Researcher: The target is a DUF2200 domain-containing protein from the Terrabacteria group: MTNNEKLFNMPFSKIYDLYVKKVERKNQDKAKINELLFWLYGYESDSIDQLVNSDITLEAFISQAPNKNESRHLIKGVICGVRIEEIKDPMYQEIRYLDKVIDELAKGRDINKIKRKKD

The starting nanobody, numbered sequentially, is: EVQLVESGGGLVQPGGSLRLSCAASGFNFSYAFMSWVRQAPGKGLEWIGRILLPTFLKYNPSLESLVTISRDNSKNTLYLQMNSLRAEDTATYYCAKASKGWYSDNPGYLKYWGQGTTVTVSS

Folding the sequences together gives this model.
Amino acid sequence: MTNNEKLFNMPFSKIYDLYVKKVERKNQDKAKINELLFWLYGYESDSIDQLVNSDITLEAFISQAPNKNESRHLIKGVICGVRIEEIKDPMYQEIRYLDKVIDELAKGRDINKIKRKKD
Amino acid sequence: EVQLVESGGGLVQPGGSLRLSCAASGFNFSYAFMSWVRQAPGKGLEWIGRILLPTFLKYNPSLESLVTISRDNSKNTLYLQMNSLRAEDTATYYCAKASKGWYSDNPGYLKYWGQGTTVTVSS
């Protein structure tokens, strides 16, 4: 199993828990994670709270998202040592969009600036 | 090995009620999405609904008033309660699940299926 396949098959619950820990370690409000997930992928907070109690994989969570915000393609820059706009694998790029917005939240960026807008 | 075994089918009069069960084994039932699907004689597969938690479930809108899906994780059992049954509800009823870590409202993406249990609604 490749490194990308291991990432794709990782339970969303484990990734979400890591995001909560990262955000709270930086004294940021974990409730804003769910706000970003709604903006990015259309998941309501109640659905997120339930999905963290399932075996849904990170890949399935993204692939089966209710709505993928077209403004997510405006998320650019470096995360985890890679430049997002240069990523060729669409699923890997989606995961890095998510990683990037959580990193920005943890660094205290205004959530309204994290939520990219066209024009 | 994923195994799904339905039971509780049989003959019921119009207007009657019936509760179907699906015994599950070979996977972590508590963490898995589960689905009910039915197939009337000579017809295609009709998705009934899916459930993860009592409050995280979705029904086929055309069947929502007829059915209630529930589960008992301590018994590894999925349930389908059917009420006010009509002749057109005569079908083979299946429990099913997608690949581990996935779910689908489309029967074509459900990977594991039980043998089915037949419900006949007839006078």
């Amino acid at each position: 199993m490749t490194n990308n396949e291991k990432l794709f098959n990782m339970p969303f619950s484990k990734i979400y828990d890591l995001y909560v820990k990262k955000v709270e370690r930086k004294n940021q409000d974990k409730a804003k994670i769910n706000e970003l997930l709604f903006w990015l992928y259309g998941y309501e907070s109640d659905s997120i709270d339930q999905l963290v109690n399932s075996d849904i994989t990170l890949e399935a969570f993204i692939s089966q998202a209710p709505n993928k915000n077209e403004s997510r393609h405006l998320i650019k820059g470096v995360i985890c040592g890679v430049r997002i706009e240069e990523i060729k694998d669409p699923m890997y790029q989606e995961i890095r969009y998510l990683d990037k917005v959580i990193d920005e939240l943890a660094k205290g960026r205004d959530i309204n600036k994290i939520k990219r807008k066209k024009d | 090995e994923v195994q799904l075994v339905e039971s509780g089918g049989g003959l019921v009069q119009p207007g009657g009620s019936l509760r179907l069960s699906c015994a599950a084994s070979g996977f972590n039932f508590s963490y898995a999405f589960m689905s009910w699907v039915r197939q009337a004689p000579g017809k295609g597969l009709e998705w009934i609904g899916r459930i993860l938690l009592p409050t995280f479930l979705k029904y086929n809108p055309s069947l929502e008033s007829l059915v209630t899906i529930s589960r008992d994780n301590s018994k590894n059992t999925l349930y389908l309660q059917m009420n006010s049954l009509r002749a057109e509800d005569t079908a083979t009823y299946y429990c099913a699940k997608a690949s581990k870590g996935w779910y689908s409202d489309n029967p074509g993406y459900l990977k594991y299926w039980g043998q089915g249990t037949t419900v006949t609604v007839s006078s």

Modeller: Every structure and binding effect here is a computed prediction, not a measurement.

Researcher: What does L53S+T55K do in CDR2, where L53 rests against target Q50 and T55 hydrogen-bonds to it?

Modeller: The predicted effect is positive, and this becomes the working design. S53 now hydrogen-bonds to target Q50, while K55 only grazes target D46, S47 and Q50. Binder Y31 also gains a hydrogen bond to target N53, though some packing is lost elsewhere. Serine may suit the glutamine's polar amide, but neither mutation can be credited alone.

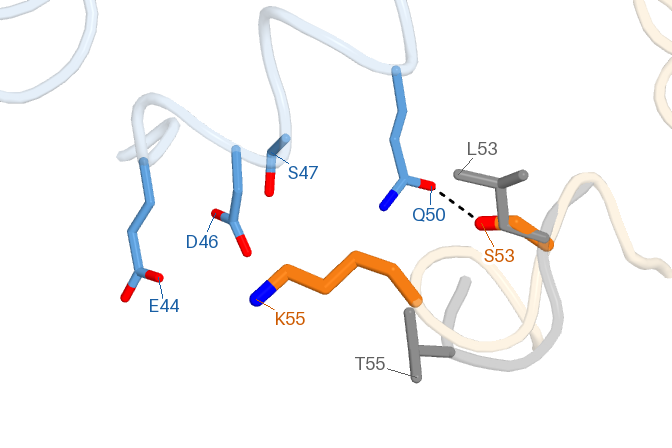
L53S+T55K near target D46, S47 and Q50, with the old binder laid onto the new pose, old side chains gray, new ones orange and target residues blue. Each close-up shows one of several predicted models, with close polar atoms joined by dashes; a bond that most other predictions lack is treated as absent in the text.

Researcher: In CDR3, G101 makes backbone-to-backbone hydrogen bonds with target D55 and T57. How does G101Y fare?

Modeller: It brings a large predicted loss, and the mutant has no reliable pose. Glycine has no side chain, which probably lets the two backbones come close enough to pair.

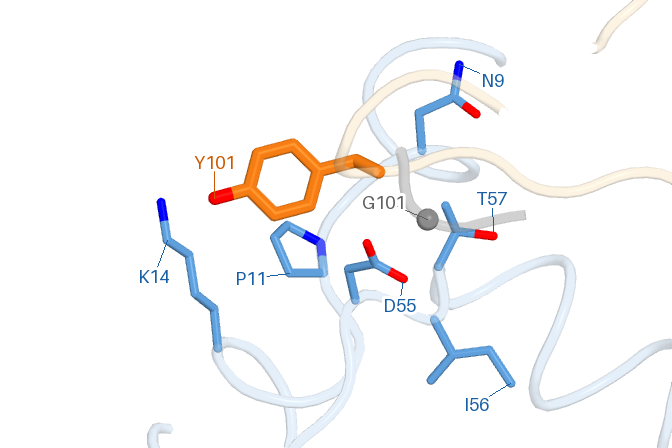
G101Y with target D55, I56 and T57.

Researcher: And G101P, at the same backbone contact?

Modeller: That is predicted to be strongly deleterious, leaving the binding geometry uncertain. Proline lacks an amide hydrogen and restricts the backbone, and either feature could disrupt the pairing.

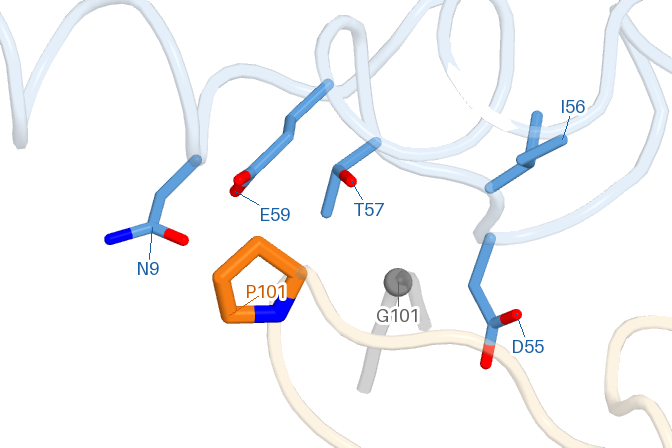
G101P laid onto the earlier pose, beside target D55, I56 and T57.

Researcher: G101N+W102H also changes the neighbouring tryptophan, which lies against target E59. What follows?

Modeller: This is expected to be a much weaker binder, and it cannot be placed with confidence. Asparagine may crowd the backbones while histidine offers less packing surface, but their effects are not separated.

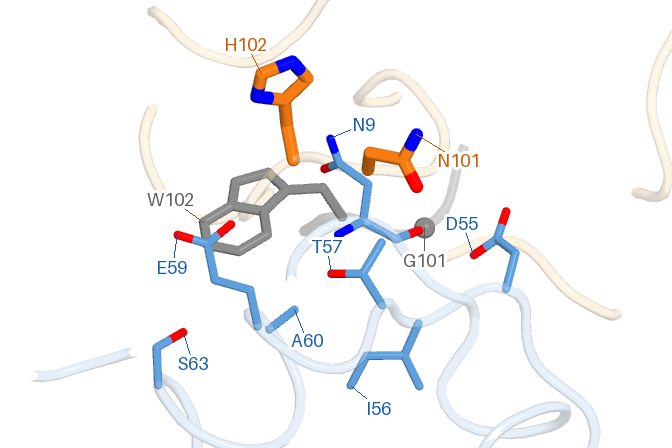
G101N+W102H laid onto the earlier pose, near target D55, T57 and E59.

Researcher: Binder F33 packs against target I56, and binder K55 brushes target D46, S47 and Q50. What about F33M+K55P?

Modeller: The pair gives a poorer predicted binder. M33 finds no lasting contact, P55 just reaches target Q50, and binder Y31 loses its hydrogen bond to target N53. Removing the aromatic ring or stiffening CDR2 could be responsible.

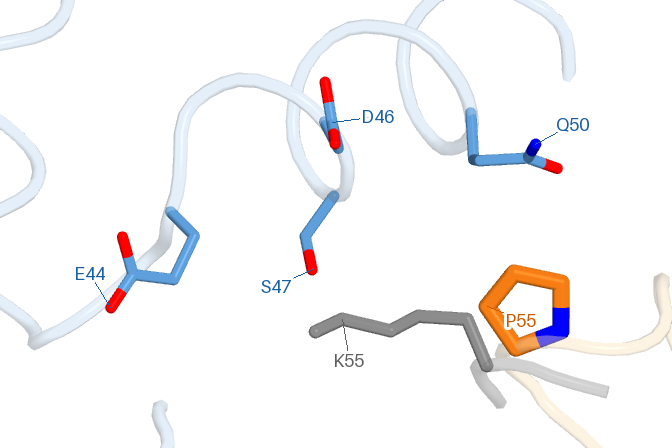
K55P with target D46, S47 and Q50.

Researcher: K100P+G101Y replaces the backbone-paired glycine and the preceding lysine, which lightly touches target D55 and T57. How does it compare?

Modeller: The predicted effect is negative, though milder than for G101Y alone. P100 skims target D55, while Y101 loses the backbone bonds and lies against target P11. Proline may help the loop accommodate tyrosine without restoring the pairing.

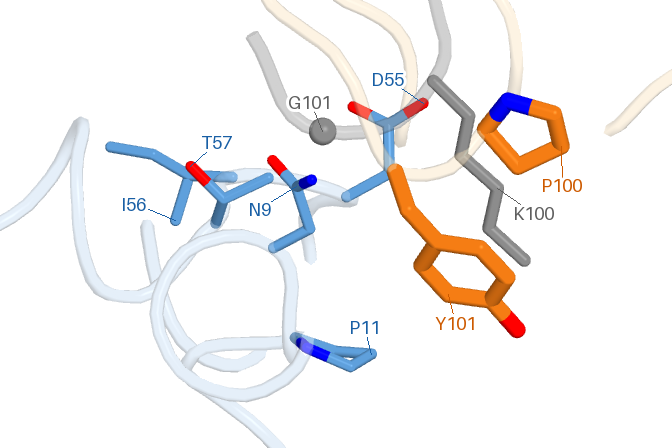
K100P+G101Y near target P11, D55 and T57.

Researcher: Binder Y31 hydrogen-bonds to target N53, packs against N53 and S54, and pairs with the D55 backbone. What if it changes along with the glycine, in Y31N+G101N?

Modeller: A large loss is predicted, with no dependable pose. Both positions hold target D55 through the backbone, so two anchors may be disturbed together.

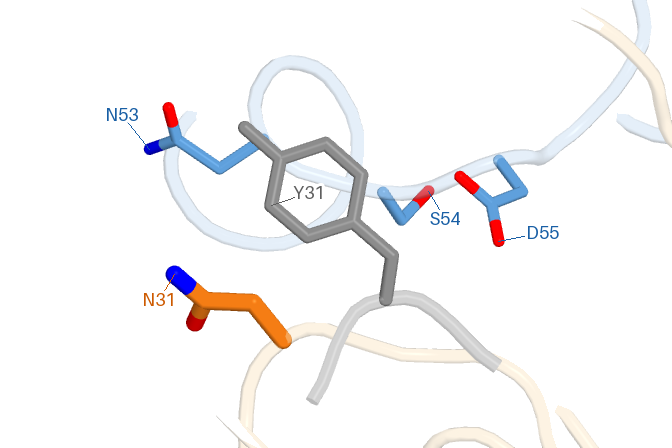
Y31N beside target N53, S54 and D55.

Researcher: What does Y31H alone do at that site?

Modeller: It is predicted to be beneficial and joins L53S+T55K in the working design. H31 keeps the packing against target N53 and S54 and the backbone bond with D55, while its hydrogen bond to N53 now goes to that residue's backbone. The smaller, polar ring may fit this target loop more closely.

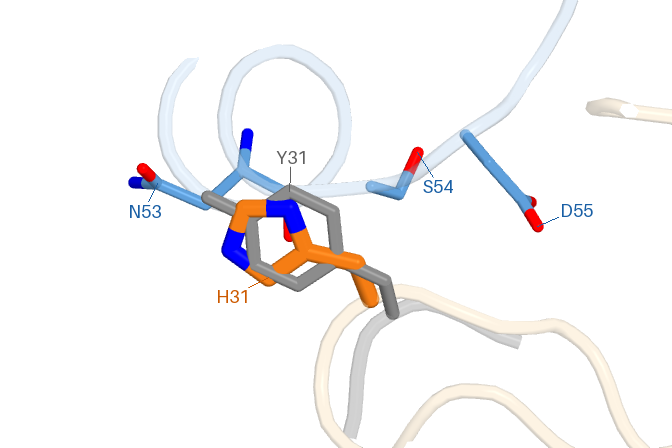
Y31H beside target N53, S54 and D55.

Researcher: Binder S30 only grazes target N53, and G101 still pairs with target D55 and T57. How about S30L+G101R?

Modeller: That mutant is a far poorer predicted binder, and its placement is unresolved. The other G101 results make arginine the likelier cause, although leucine could contribute.

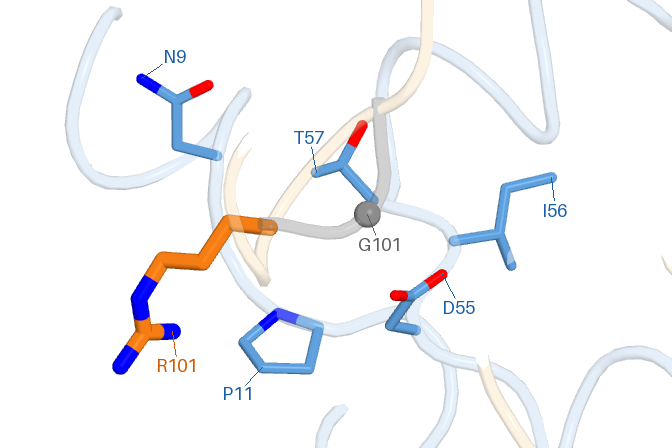
G101R with target D55, I56 and T57.

Researcher: In CDR1, A32 makes marginal contact with target D55. What comes of A32K?

Modeller: The predicted effect is strongly negative. K32 packs against target D55 and binder R50 gains a hydrogen bond to target Q64, but binder H31 and K55 lose packing with target S54 and S47, respectively. Despite its complementary charge, the long lysine may push its neighbours out of position.

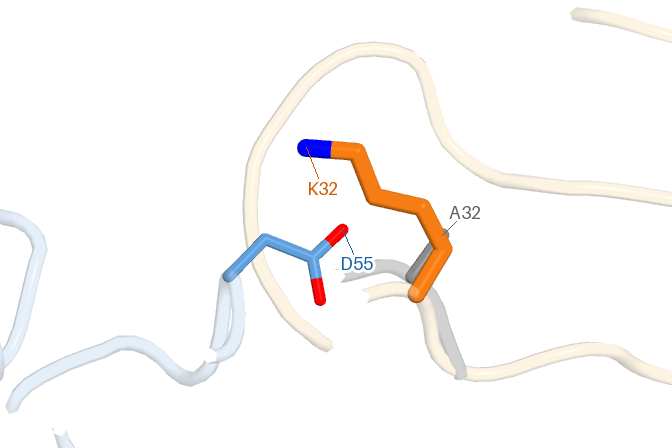
A32K beside target D55.

Researcher: With H31 in place, what does G101Y do to the pairing with target D55 and T57?

Modeller: It is again expected to give a much weaker binder. Y101 only brushes target N9, D55 and T57, without the backbone bonds, and binder K55 loses packing with target S47. The ring still seems to obstruct the close approach.

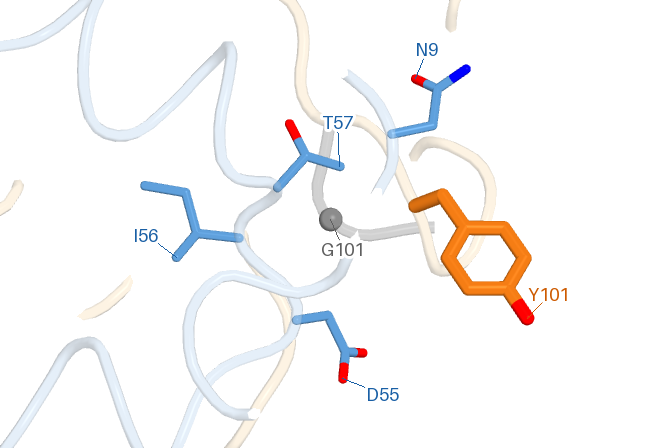
G101Y near target N9, D55 and T57.

Researcher: Binder L52 sits against target S54. What is the result of L52T?

Modeller: A large predicted loss, with no trustworthy pose from which to read contacts. The shorter, more polar threonine may fail to fill the space that leucine occupies.

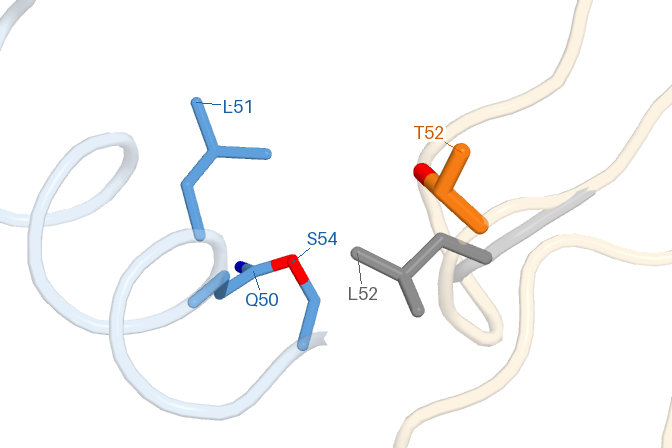
L52T laid onto the earlier pose, near target Q50, L51 and S54.

Researcher: Y109 in CDR3 has no persistent contact with the target. What happens with Y109A?

Modeller: There is a predicted gain, so the working design takes it on. A109 has no persistent contact either, but binder F33 gains packing with target S54, and binder L52 with target Q50. The G101 backbone still hydrogen-bonds to target D55, though no longer to its backbone. Binder K55 gives up a salt bridge with target D46 and packing with S47. CDR3 may settle differently, but the contacts do not clearly explain the gain.

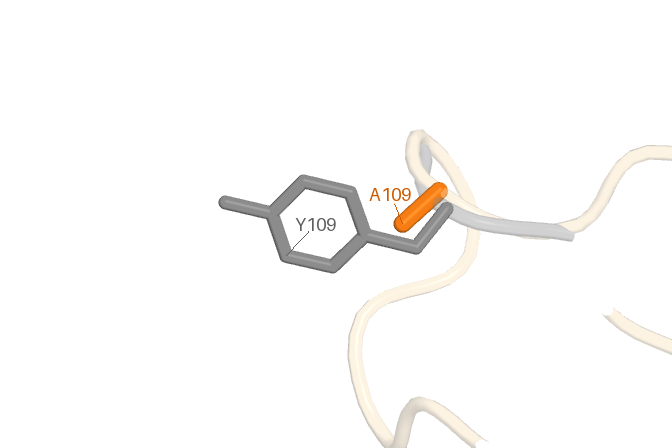
Y109A with the old binder laid onto the new pose and no target residue close enough to draw.

Researcher: Binder F33 now lies against target L51, S54 and I56. How does F33T do?

Modeller: It is predicted to be highly deleterious. T33 merely skims target D55, while binder L52 and K55 lose packing with target Q50, and binder W102 with target A60. New contacts, including the restored K55 salt bridge, do not compensate. Threonine is probably too small and polar to cover the hydrophobic leucine and isoleucine.

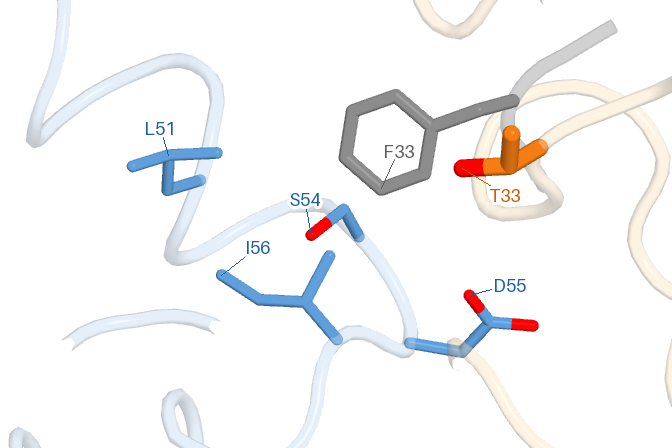
F33T with target L51, S54, D55 and I56.

Researcher: In this working design, G101 hydrogen-bonds to target D55 and the T57 backbone. What about G101K?

Modeller: Predicted binding is far weaker. K101 lies against target N9 instead, and binder F33 and L52 lose some packing. The disruption appears to spread from CDR3 to the other loops.

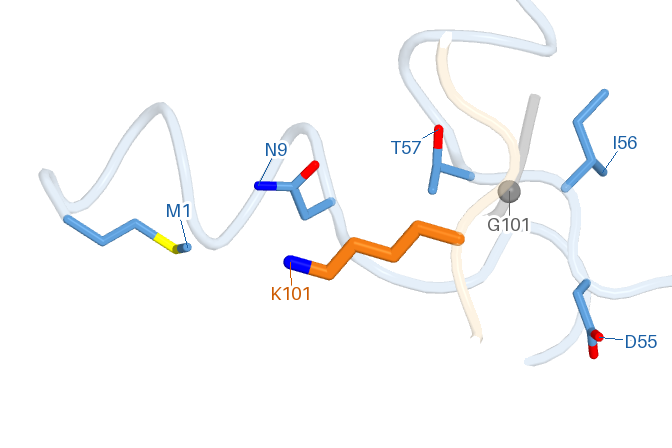
G101K near target N9, D55 and T57.

Researcher: Binder K100 makes only glancing contact with target D55 and T57. What does K100I change?

Modeller: It has a strongly negative predicted effect. I100 grazes the same residues, binder Y103 gains packing with target I56, and binder F33 loses it with target S54. These small shifts do not explain so large a loss, though lysine's charge may help near the acidic D55.

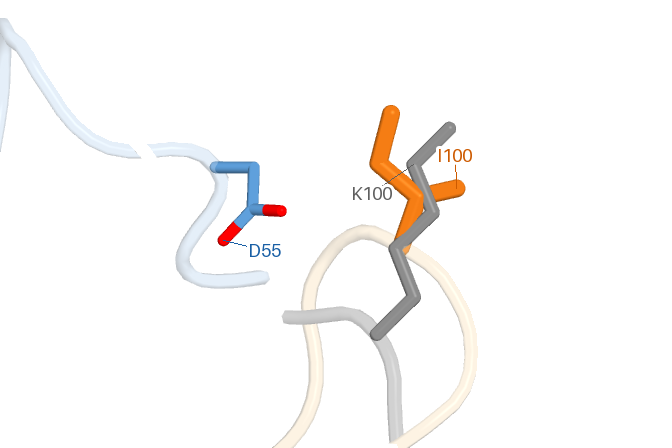
K100I beside target D55.

Researcher: How does G101F fare in place of the glycine bonded to target D55 and T57?

Modeller: It makes a much poorer predicted binder. F101 trades those bonds for packing against target P11 and D55. Binder K55 and W102 gain contacts while F33 and L52 lose some, suggesting that the interface shifts to make room for the ring.

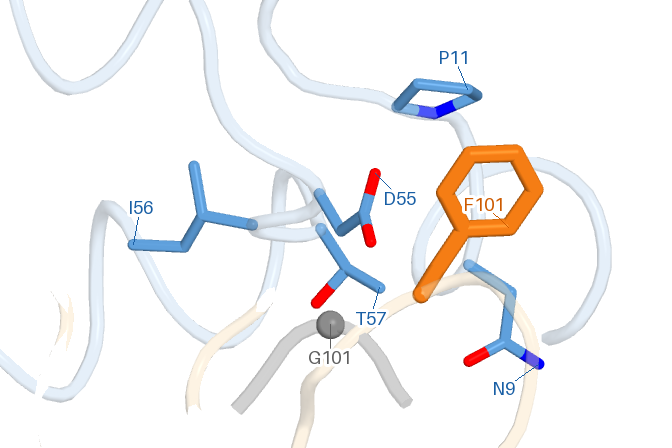
G101F with target P11, D55 and T57.

Researcher: And G101L, with an aliphatic side chain at that backbone contact?

Modeller: The predicted loss is large, and no convincing pose emerges. Like the other replacements, leucine probably cannot match glycine's close fit or backbone freedom.

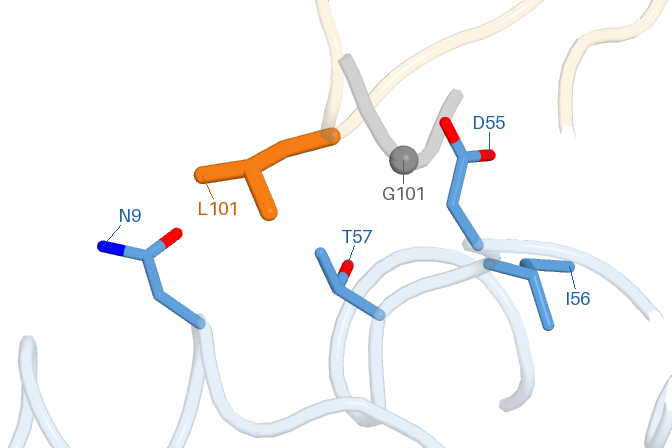
G101L laid onto the earlier pose, beside target D55, I56 and T57.

Researcher: Which design comes out best overall?

Modeller: The one carrying Y31H+L53S+T55K+Y109A, a far better predicted binder than the start, with a confidently modelled interface: EVQLVESGGGLVQPGGSLRLSCAASGFNFSHAFMSWVRQAPGKGLEWIGRILSPKFLKYNPSLESLVTISRDNSKNTLYLQMNSLRAEDTATYYCAKASKGWYSDNPGALKYWGQGTTVTVSS

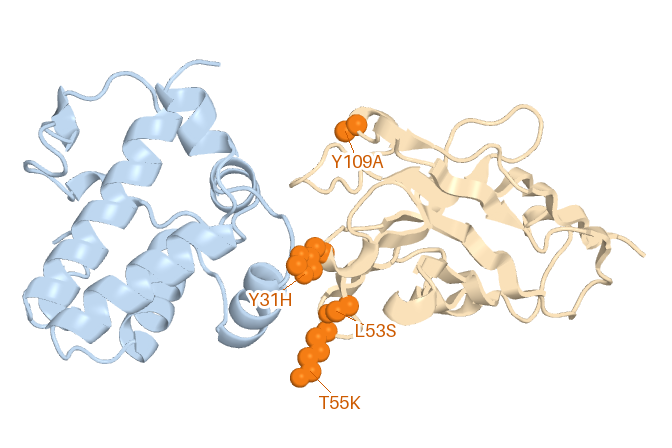
The whole final complex, with the target pale blue, the binder pale orange and side chains that differ from the start as orange spheres.

Researcher: What does this target want from a binder?

Modeller: The predictions favor backbone hydrogen bonds to the target loop, from binder H31 to D55 and from binder G101 to D55 and T57. Histidine is preferred over tyrosine at 31, and glycine over everything tried at 101.

Around those bonds, they favor large hydrophobic side chains. Binder F33 covers target L51, S54 and I56, binder L52 meets target Q50 and S54, and binder F56 meets target Q50 and L51. In CDR3, W102 lies against target E59, A60 and S63, and Y103 against target Q64, although F56, W102 and Y103 are never varied alone. Target Q50 also takes a hydrogen bond from the small, polar binder S53, which is favored together with K55.

The changes to avoid are any side chain at binder position 101, threonine at 33 or 52, lysine at 32 and isoleucine at 100. Positions without steady contact deserve attention too, since the predictions favor alanine over tyrosine at 109.